Student: The target is a tautomerase family protein from Alphaproteobacteria.

Target sequence: MVYRTFHGRDTGVLSGFTGIYRIEVLSHSQDRRMPFNKLHVPQDLPASMCHAINDLLHECLVETCGVNPDDFFCIVSRYPADDMIFHPTFLGDRDPAATIVIEIALLAGRSDEQKEALFVDMRNRLAGIGFEPANSIMFLIENNPIDWSFSPAGSVKSVLGRSNG

Starting minibinder: MAIKLTEEEIDEVAKELQEILDSMSREDFIKAFAEYAAKKAKELGGFKYSPEQLAKMSDKTLITVAAIVIVAVEKKEEQ

Predicted structure:
Amino acid sequence: MVYRTFHGRDTGVLSGFTGIYRIEVLSHSQDRRMPFNKLHVPQDLPASMCHAINDLLHECLVETCGVNPDDFFCIVSRYPADDMIFHPTFLGDRDPAATIVIEIALLAGRSDEQKEALFVDMRNRLAGIGFEPANSIMFLIENNPIDWSFSPAGSVKSVLGRSNG
Amino acid sequence: MAIKLTEEEIDEVAKELQEILDSMSREDFIKAFAEYAAKKAKELGGFKYSPEQLAKMSDKTLITVAAIVIVAVEKKEEQ
Repeated sequence: MVYRTFHGRDTGVLSGFTGIYRIEVLSHSQDRRMPFNKLHVPQDLPASMCHAINDLLHECLVETCGVNPDDFFCIVSRYPADDMIFHPTFLGDRDPAATIVIEIALLAGRSDEQKEALFVDMRNRLAGIGFEPANSIMFLIENNPIDWSFSPAGSVKSVLGRSNG
Repeated sequence: MAIKLTEEEIDEVAKELQEILDSMSREDFIKAFAEYAAKKAKELGGFKYSPEQLAKMSDKTLITVAAIVIVAVEKKEEQ
């Protein structure tokens, strides 16, 4: 029914790879952010919804915090409603049983303005897929290159230090 | 307040949207979906994906987001 409103539209406004040019400007590797995200969600949230939320979060981090578009790490953890024990009215009104928690670990260096934009933009994206924006809690865990190890090659500090010289 | 969408509902719409994307240019698909979403923004709390935002998504993400939006709008209109 609604699907038919998409058919037969004109050629899109976008011509070619405009998004690629913008991503490449933002993705210059000197400015790595090391994002690692955890989505804590109610057990019955559809997997497609979780994947969409993860993708929207990644794009949000790219746009607001300068995350490299190629750097994506996320774990989705699912919980029965009884295991999600949240204050329903602390600094907002939420349905604890329907609340998701978005935990974002990344390198320090974001400004207060970037962090505010991240939270606002992500809530707007959640609303855009019909998710109640009040039913989200987000927090950042900022750290330094020494605090990360992705392989036996050493900490991120060690690996990037060898690259610089 | 929980999202009342099911994986089955999303998957059904996503399969149809994949067929549509396979039959038209990606640019035309994006334009059509952006226009649909703009018309429905009030039902979705003011959501407005721009064509530029949609262009940055992978095809899989674009299809999944579009499917979720369509199912969510249809459920709201049934109420």

Tutor: Every structure and outcome we discuss is a prediction, and none comes from an experiment.

Student: In the binder's fourth helix, I68 rests against target M49 and I129. How is the thermodynamic favourability of binding affected by I68Y?

Tutor: It is predicted to fall sharply, so the starting design remains our baseline. The variant has no reliable placement on the target. Isoleucine suits those two nonpolar neighbours, and tyrosine's larger ring and polar hydroxyl may not fit beside them.

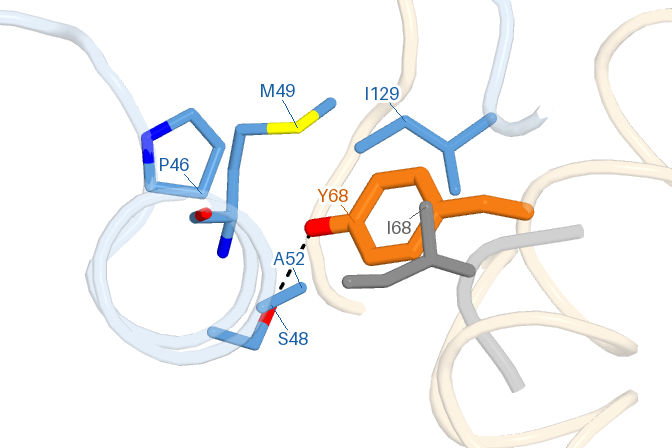
I68Y is shown with the old side chain in gray, the new one in orange, and target residues including M49, A52 and I129 in blue. The close-ups each come from a single predicted structure, whose polar contacts are dashed; the text goes by what most predictions agree on, which may be fewer bonds.

Student: Binder loop residue Y49 touches target L56 and G128 and hydrogen-bonds to the backbone of target R125. In what direction, if any, would Y49E move binding?

Tutor: Steeply downward in the prediction, with no trustworthy complex to inspect. The swap removes a flat ring and probably leaves a negative charge against leucine and backbone, where it would be poorly compensated.

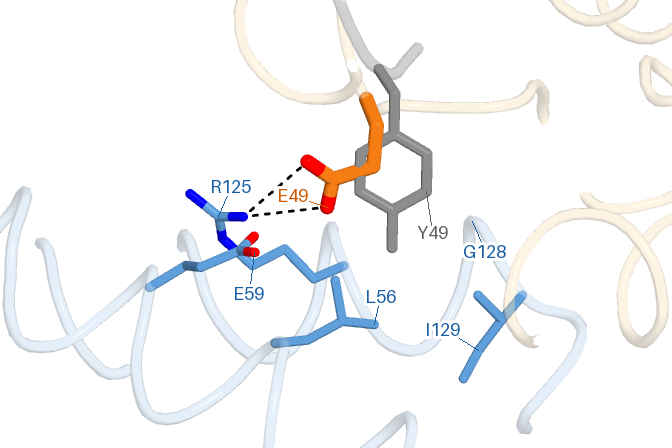
Y49E is shown with target L56, E59, R125 and G128.

Student: In binder helix 1, E7 hydrogen-bonds to the backbone of target A47 and S48 and to the S48 side chain. L44, in binder helix 2, grazes target A127, G128 and G130. Following E7I+L44T, how does binding compare with the baseline?

Tutor: It is expected to be far worse, and the bound arrangement becomes uncertain. An isoleucine side chain cannot make glutamate's hydrogen bonds, which is a plausible cause, though L44T may contribute.

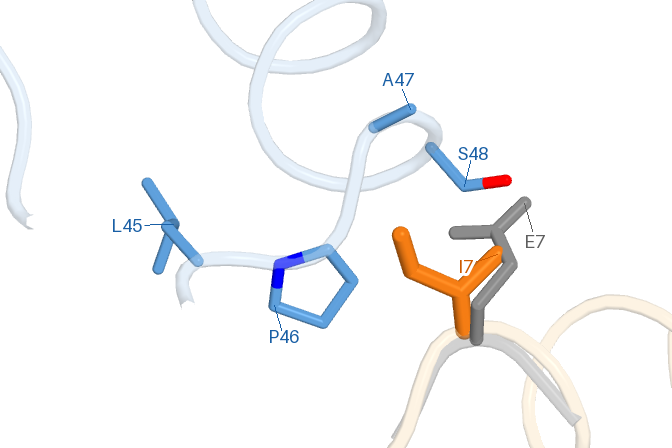
E7I is overlaid on the earlier pose beside target P46, A47 and S48.

Student: F33, in binder helix 2, lies against target F6. Is the F33Y variant going to bind worse?

Tutor: No, it is predicted to bind about equally, and the baseline keeps F33. Tyrosine still meets target F6, which suggests that the aromatic ring supplies the contact and the hydroxyl adds little.

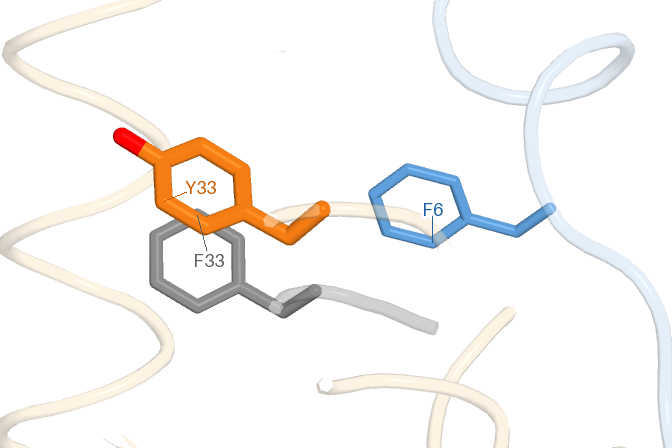
F33Y is shown beside target F6.

Student: Back at binder E7, with its hydrogen bonds to target A47 and S48: gain, loss or no change from E7R?

Tutor: A large predicted loss, without a dependable docking position. Glutamate accepts hydrogen bonds, as backbone NH groups at the start of a target helix require. Arginine is a longer, positively charged donor and probably cannot take over that job.

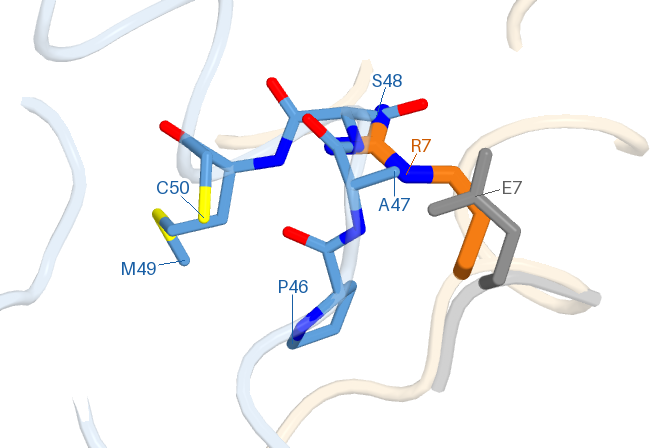
E7R is overlaid on the earlier pose near target P46, A47, S48 and M49.

Student: Near the binder's N-terminus, A2 brushes target A98, while I10 in binder helix 1 sits against target P46 and S48. What does A2K+I10M do to complex formation?

Tutor: Complex formation is predicted to be strongly disfavoured, and no clear binding mode emerges. Flexible methionine may fit the proline less snugly than branched isoleucine does, but its effect cannot be separated from that of the added lysine.

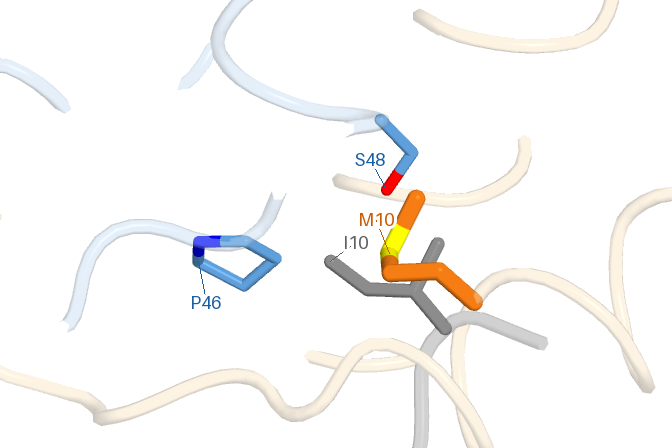
I10M is shown with target P46 and S48.

Student: I20, in binder helix 1, has no lasting target contact, and binder loop residue F47 covers target A127 and G128. How does I20K+F47I affect the favourability of binding?

Tutor: It is computed to be essentially unaffected, so neither swap is kept. I47 covers the same two residues, K20 stays off the target, and binder K56 gains packing against target E63. A nonpolar side chain without a ring seems adequate at 47 in this variant.

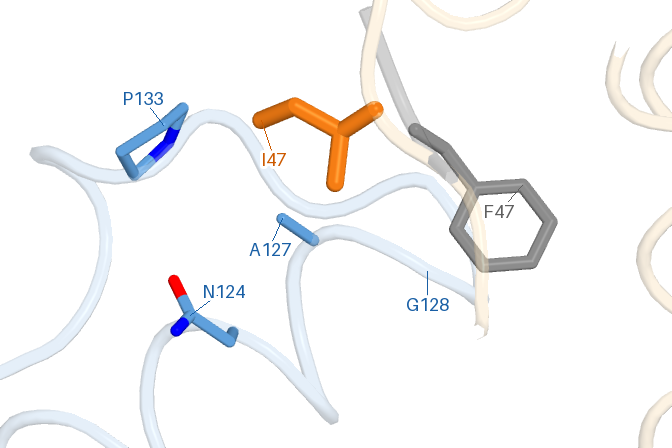
F47I is shown near target N124, A127 and G128, with the old binder overlaid on the new pose.

Student: Which way, if any, would I10T move binding, given binder I10's contact with target P46 and S48?

Tutor: Far downward, according to the prediction, and the binder's placement is unresolved. Threonine keeps the branching but is smaller and more polar, so this spot likely needs nonpolar bulk against the proline ring.

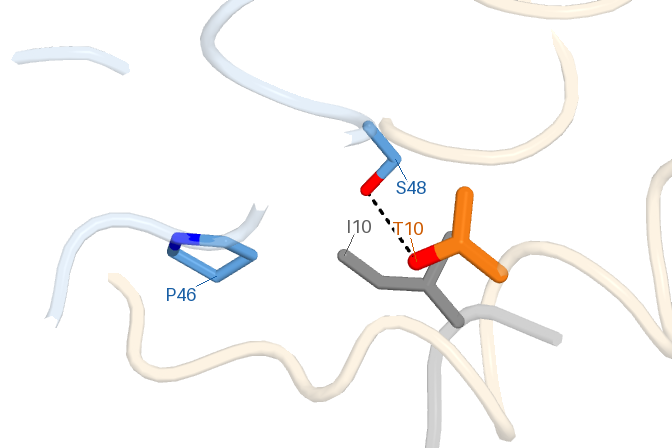
I10T is shown beside target P46 and S48.

Student: Binder Y49 still meets target L56, G128 and the R125 backbone. After Y49D, how does binding compare with the baseline?

Tutor: It is modelled as much worse, again without a credible complex. Both acidic replacements fare badly, which points to a cost from losing the ring, adding negative charge, or both.

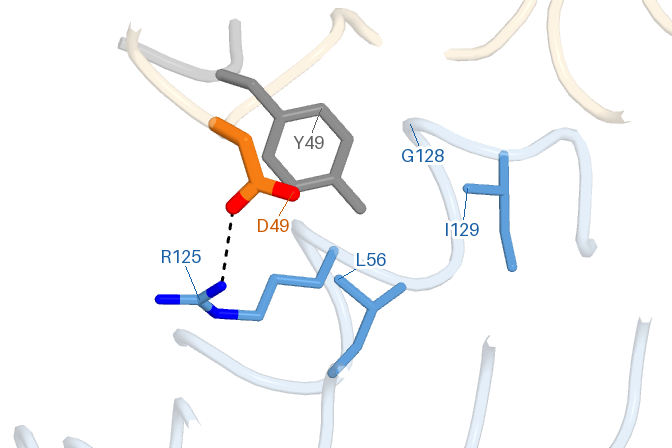
Y49D is shown with target L56, R125, G128 and I129.

Student: A72, in binder helix 4, only just reaches target I129. Gain, loss or no change from A72F?

Tutor: A predicted gain, and this variant becomes the baseline. F72 lies against target G130, the binder shifts, and its F47 picks up target R125. Glycine leaves its backbone accessible, so it probably offers the ring a surface that alanine is too short to cover.

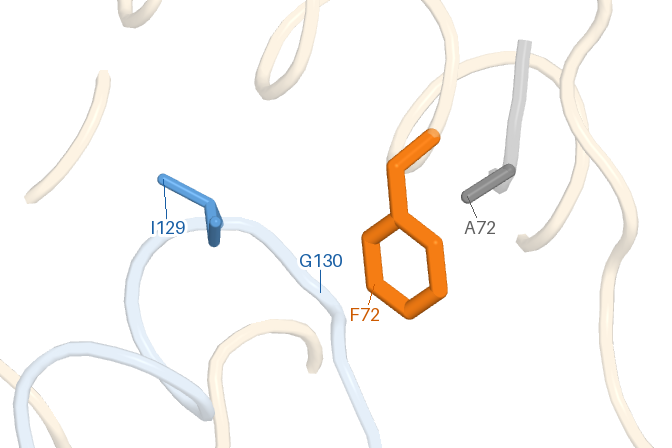
A72F is shown beside target I129 and G130.

Student: Binder E7 retains its hydrogen bonds to target A47 and S48 and also touches P46. Binder F47 now contacts target N124, R125 and G128. What is the forecast for complex formation with E7R+F47H?

Tutor: It is predicted to be heavily disfavoured, leaving no contacts we can trust. E7R alone is damaging in the starting design and may be enough to explain this, so we learn little about histidine at 47.

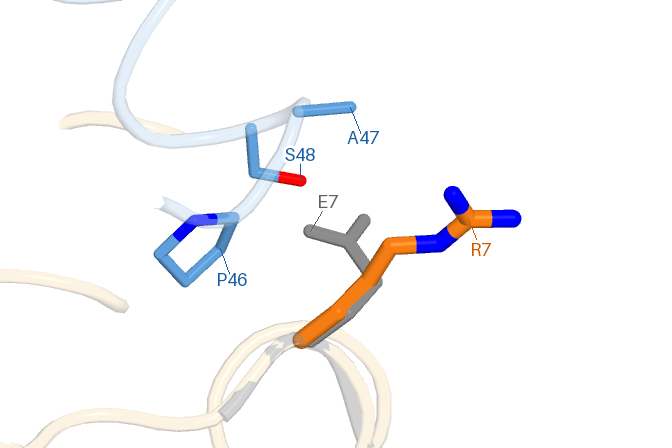
E7R is overlaid on the earlier pose beside target P46, A47 and S48.

Student: E7V+E16M replaces that same hydrogen-bonding glutamate along with E16, which skims target V2 and Y3 from binder helix 1. What happens to the favourability of binding?

Tutor: The predicted favourability drops a long way, and the binder finds no convincing position. Valine, like isoleucine, has no side-chain group to bond with target A47 and S48. That is the likelier cause, although E16M is not examined alone.

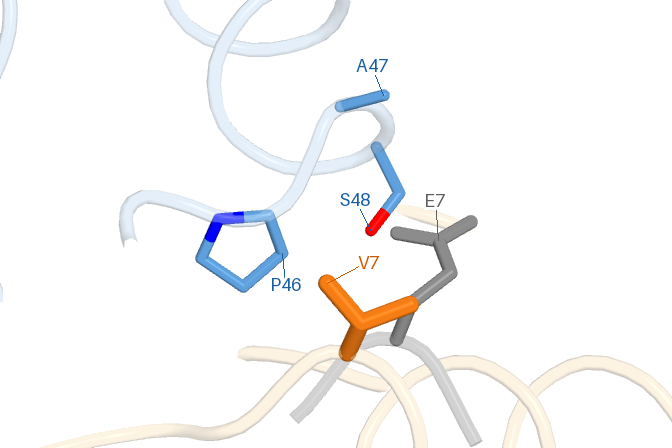
E7V is shown with target P46, A47 and S48.

Student: Binder I10 touches target P46 and S48, and in this baseline binder I20 meets target Y3 and H7. In what direction, if any, would I10R+I20S move binding?

Tutor: Sharply downward, as modelled. The binder adopts a different pose, with R10 forming a salt bridge to target E59 and S20 only grazing target M1 and T5. The new charge pair apparently cannot make up for removing two nonpolar side chains from the interface.

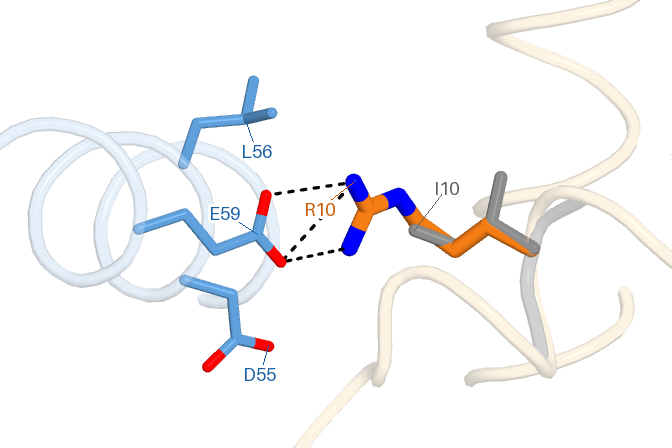
I10R is shown near target D55, L56 and E59, with the old binder overlaid on the new pose.

Student: Binder E7 bonds to target A47 and S48, whereas K60 in binder helix 4 has no consistent target partner. Following E7Q+K60R, how does the binder compare with the baseline?

Tutor: It is predicted to bind better, and both swaps carry forward. Q7 preserves the hydrogen bonds and touches target P46, while R60 forms a salt bridge with target D55. The pose shifts, and binder I20 leaves target H7. Glutamine's amide can still accept hydrogen bonds, so position 7 seems to need that ability more than a charge. Either swap could account for the gain.

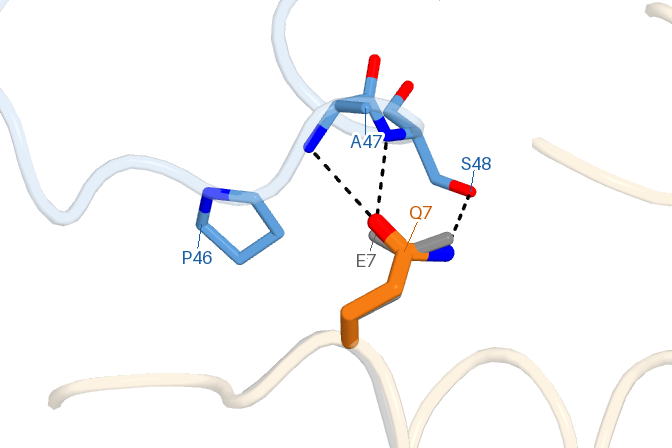
E7Q is shown beside target P46, A47 and S48.

Student: Binder Y49 now rests on target G128 and hydrogen-bonds to its backbone, and binder R60 pairs with target D55. Gain, loss or no change from Y49H+R60H?

Tutor: No real change is predicted, so the baseline stands. H49 keeps both interactions with G128, plausibly because it offers a ring and a hydrogen-bond donor, which the acidic replacements lack. H60 loses the salt bridge and merely brushes target H51, hinting that the bridge is dispensable.

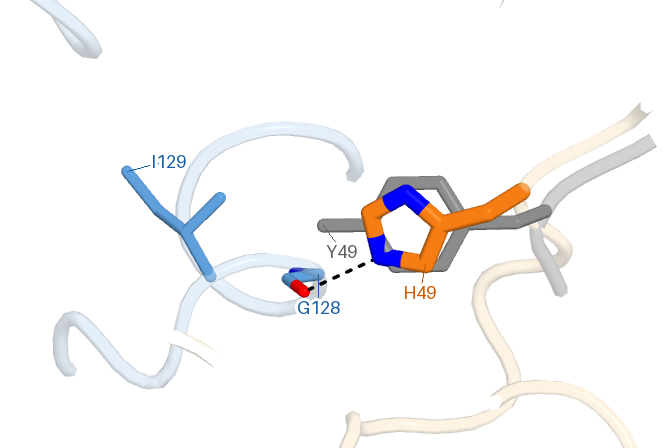
Y49H is shown with target G128 and I129.

Student: Binder F47 contacts target N124, R125 and G128, and binder F72 covers target G130. What outcome do you expect for complex formation with F47M+F72A?

Tutor: It is predicted to be strongly disfavoured. M47 touches target N124, A127 and G128, but A72 makes no sustained contact. As the binder shifts, its L44 leaves target G128, and its Y49 trades the G128 backbone bond for one to target R125 and regains target L56. Undoing the helpful A72F probably hurts, though F47M may share responsibility.

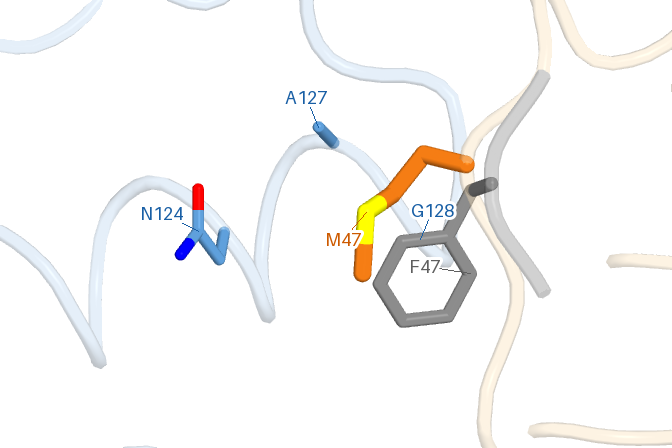
F47M is shown near target N124, A127 and G128, with the old binder overlaid on the new pose.

Student: Q53, in binder helix 3, lightly touches target R125, and V71 in binder helix 4 has no regular target contact. How is the favourability of binding affected by Q53F+V71A?

Tutor: It goes up in the prediction, and both swaps join the baseline. F53 packs against target L56 and R125, while A71 stays clear of the target. Binder K56 gains a salt bridge to target E59 and binder R60 a hydrogen bond to target H51, though binder L5 loses target M49. The ring plausibly suits leucine and arginine's hydrocarbon stem, but an indirect effect of V71A remains possible.

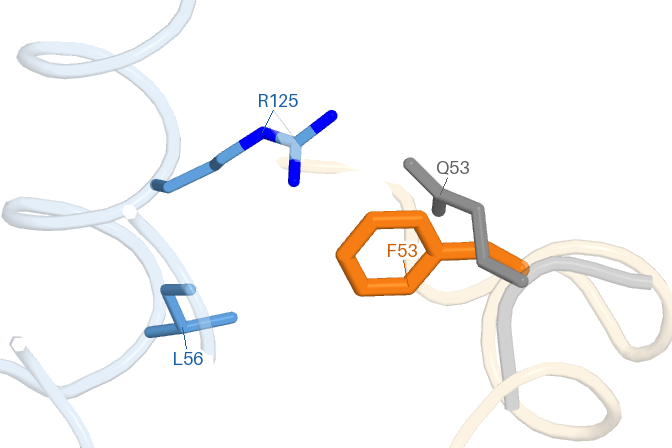
Q53F is shown beside target L56 and R125, with the old binder overlaid on the new pose.

Student: Binder F33 sits against target F6, and binder F72 against target G130. Is the F33L+F72Y variant going to bind worse?

Tutor: Yes, far worse by the prediction, so neither swap is kept. The pose shifts and L33 no longer holds contact with the target, while Y72 still covers G130. Since tyrosine is tolerated at 33, losing the ring there is a reasonable suspect, but the new hydroxyl at 72 could also carry a cost.

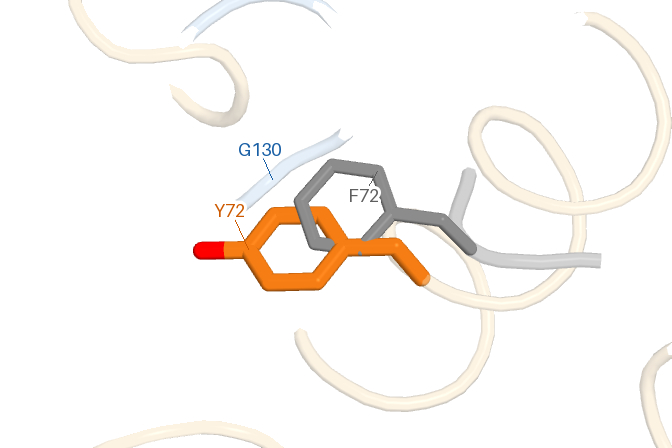
F72Y is shown beside target G130.

Student: Which design comes out best overall?

Tutor: The one carrying E7Q+Q53F+K60R+V71A+A72F. It is predicted to bind far better than the starting design, and its interface is modelled with confidence.

Final sequence: MAIKLTQEEIDEVAKELQEILDSMSREDFIKAFAEYAAKKAKELGGFKYSPEFLAKMSDRTLITVAAIVIAFVEKKEEQ

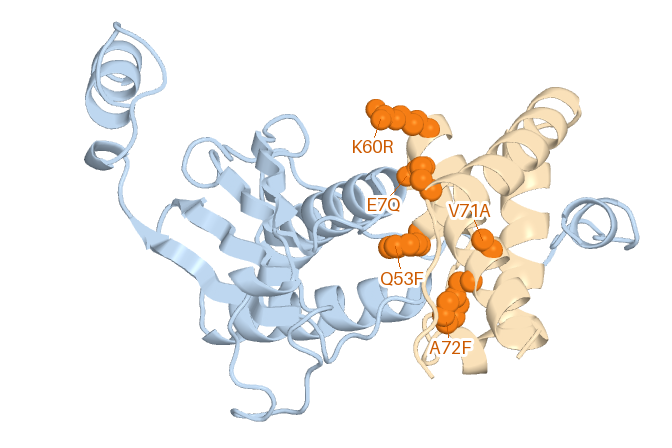
The whole final complex is shown with the target in pale blue, the binder in pale orange, and side chains that differ from the start as orange spheres.

Student: So what does this target want from a binder?

Tutor: Around target P46, A47 and S48, the predictions favour a hydrogen-bond acceptor at binder position 7, glutamine or glutamate, with isoleucine at 10. Along target N124 to G130, they favour a nonpolar side chain at binder position 47, a ring with a hydrogen-bond donor at 49, isoleucine at 68 and phenylalanine at 72. That phenylalanine is the only gain traced to a single swap.

The best design also sets binder F53 against target L56 and R125, and an aromatic ring at 33 against target F6. Its K56 pairs with target E59 and E63, and its T61 bonds to target D55, although neither binder position is varied.

The predictions argue against arginine at binder position 7, threonine at 10, acids at 49 and tyrosine at 68. With less certainty, because the swaps come in pairs, they also discourage nonpolar residues at 7, methionine or arginine at 10, and leucine at 33.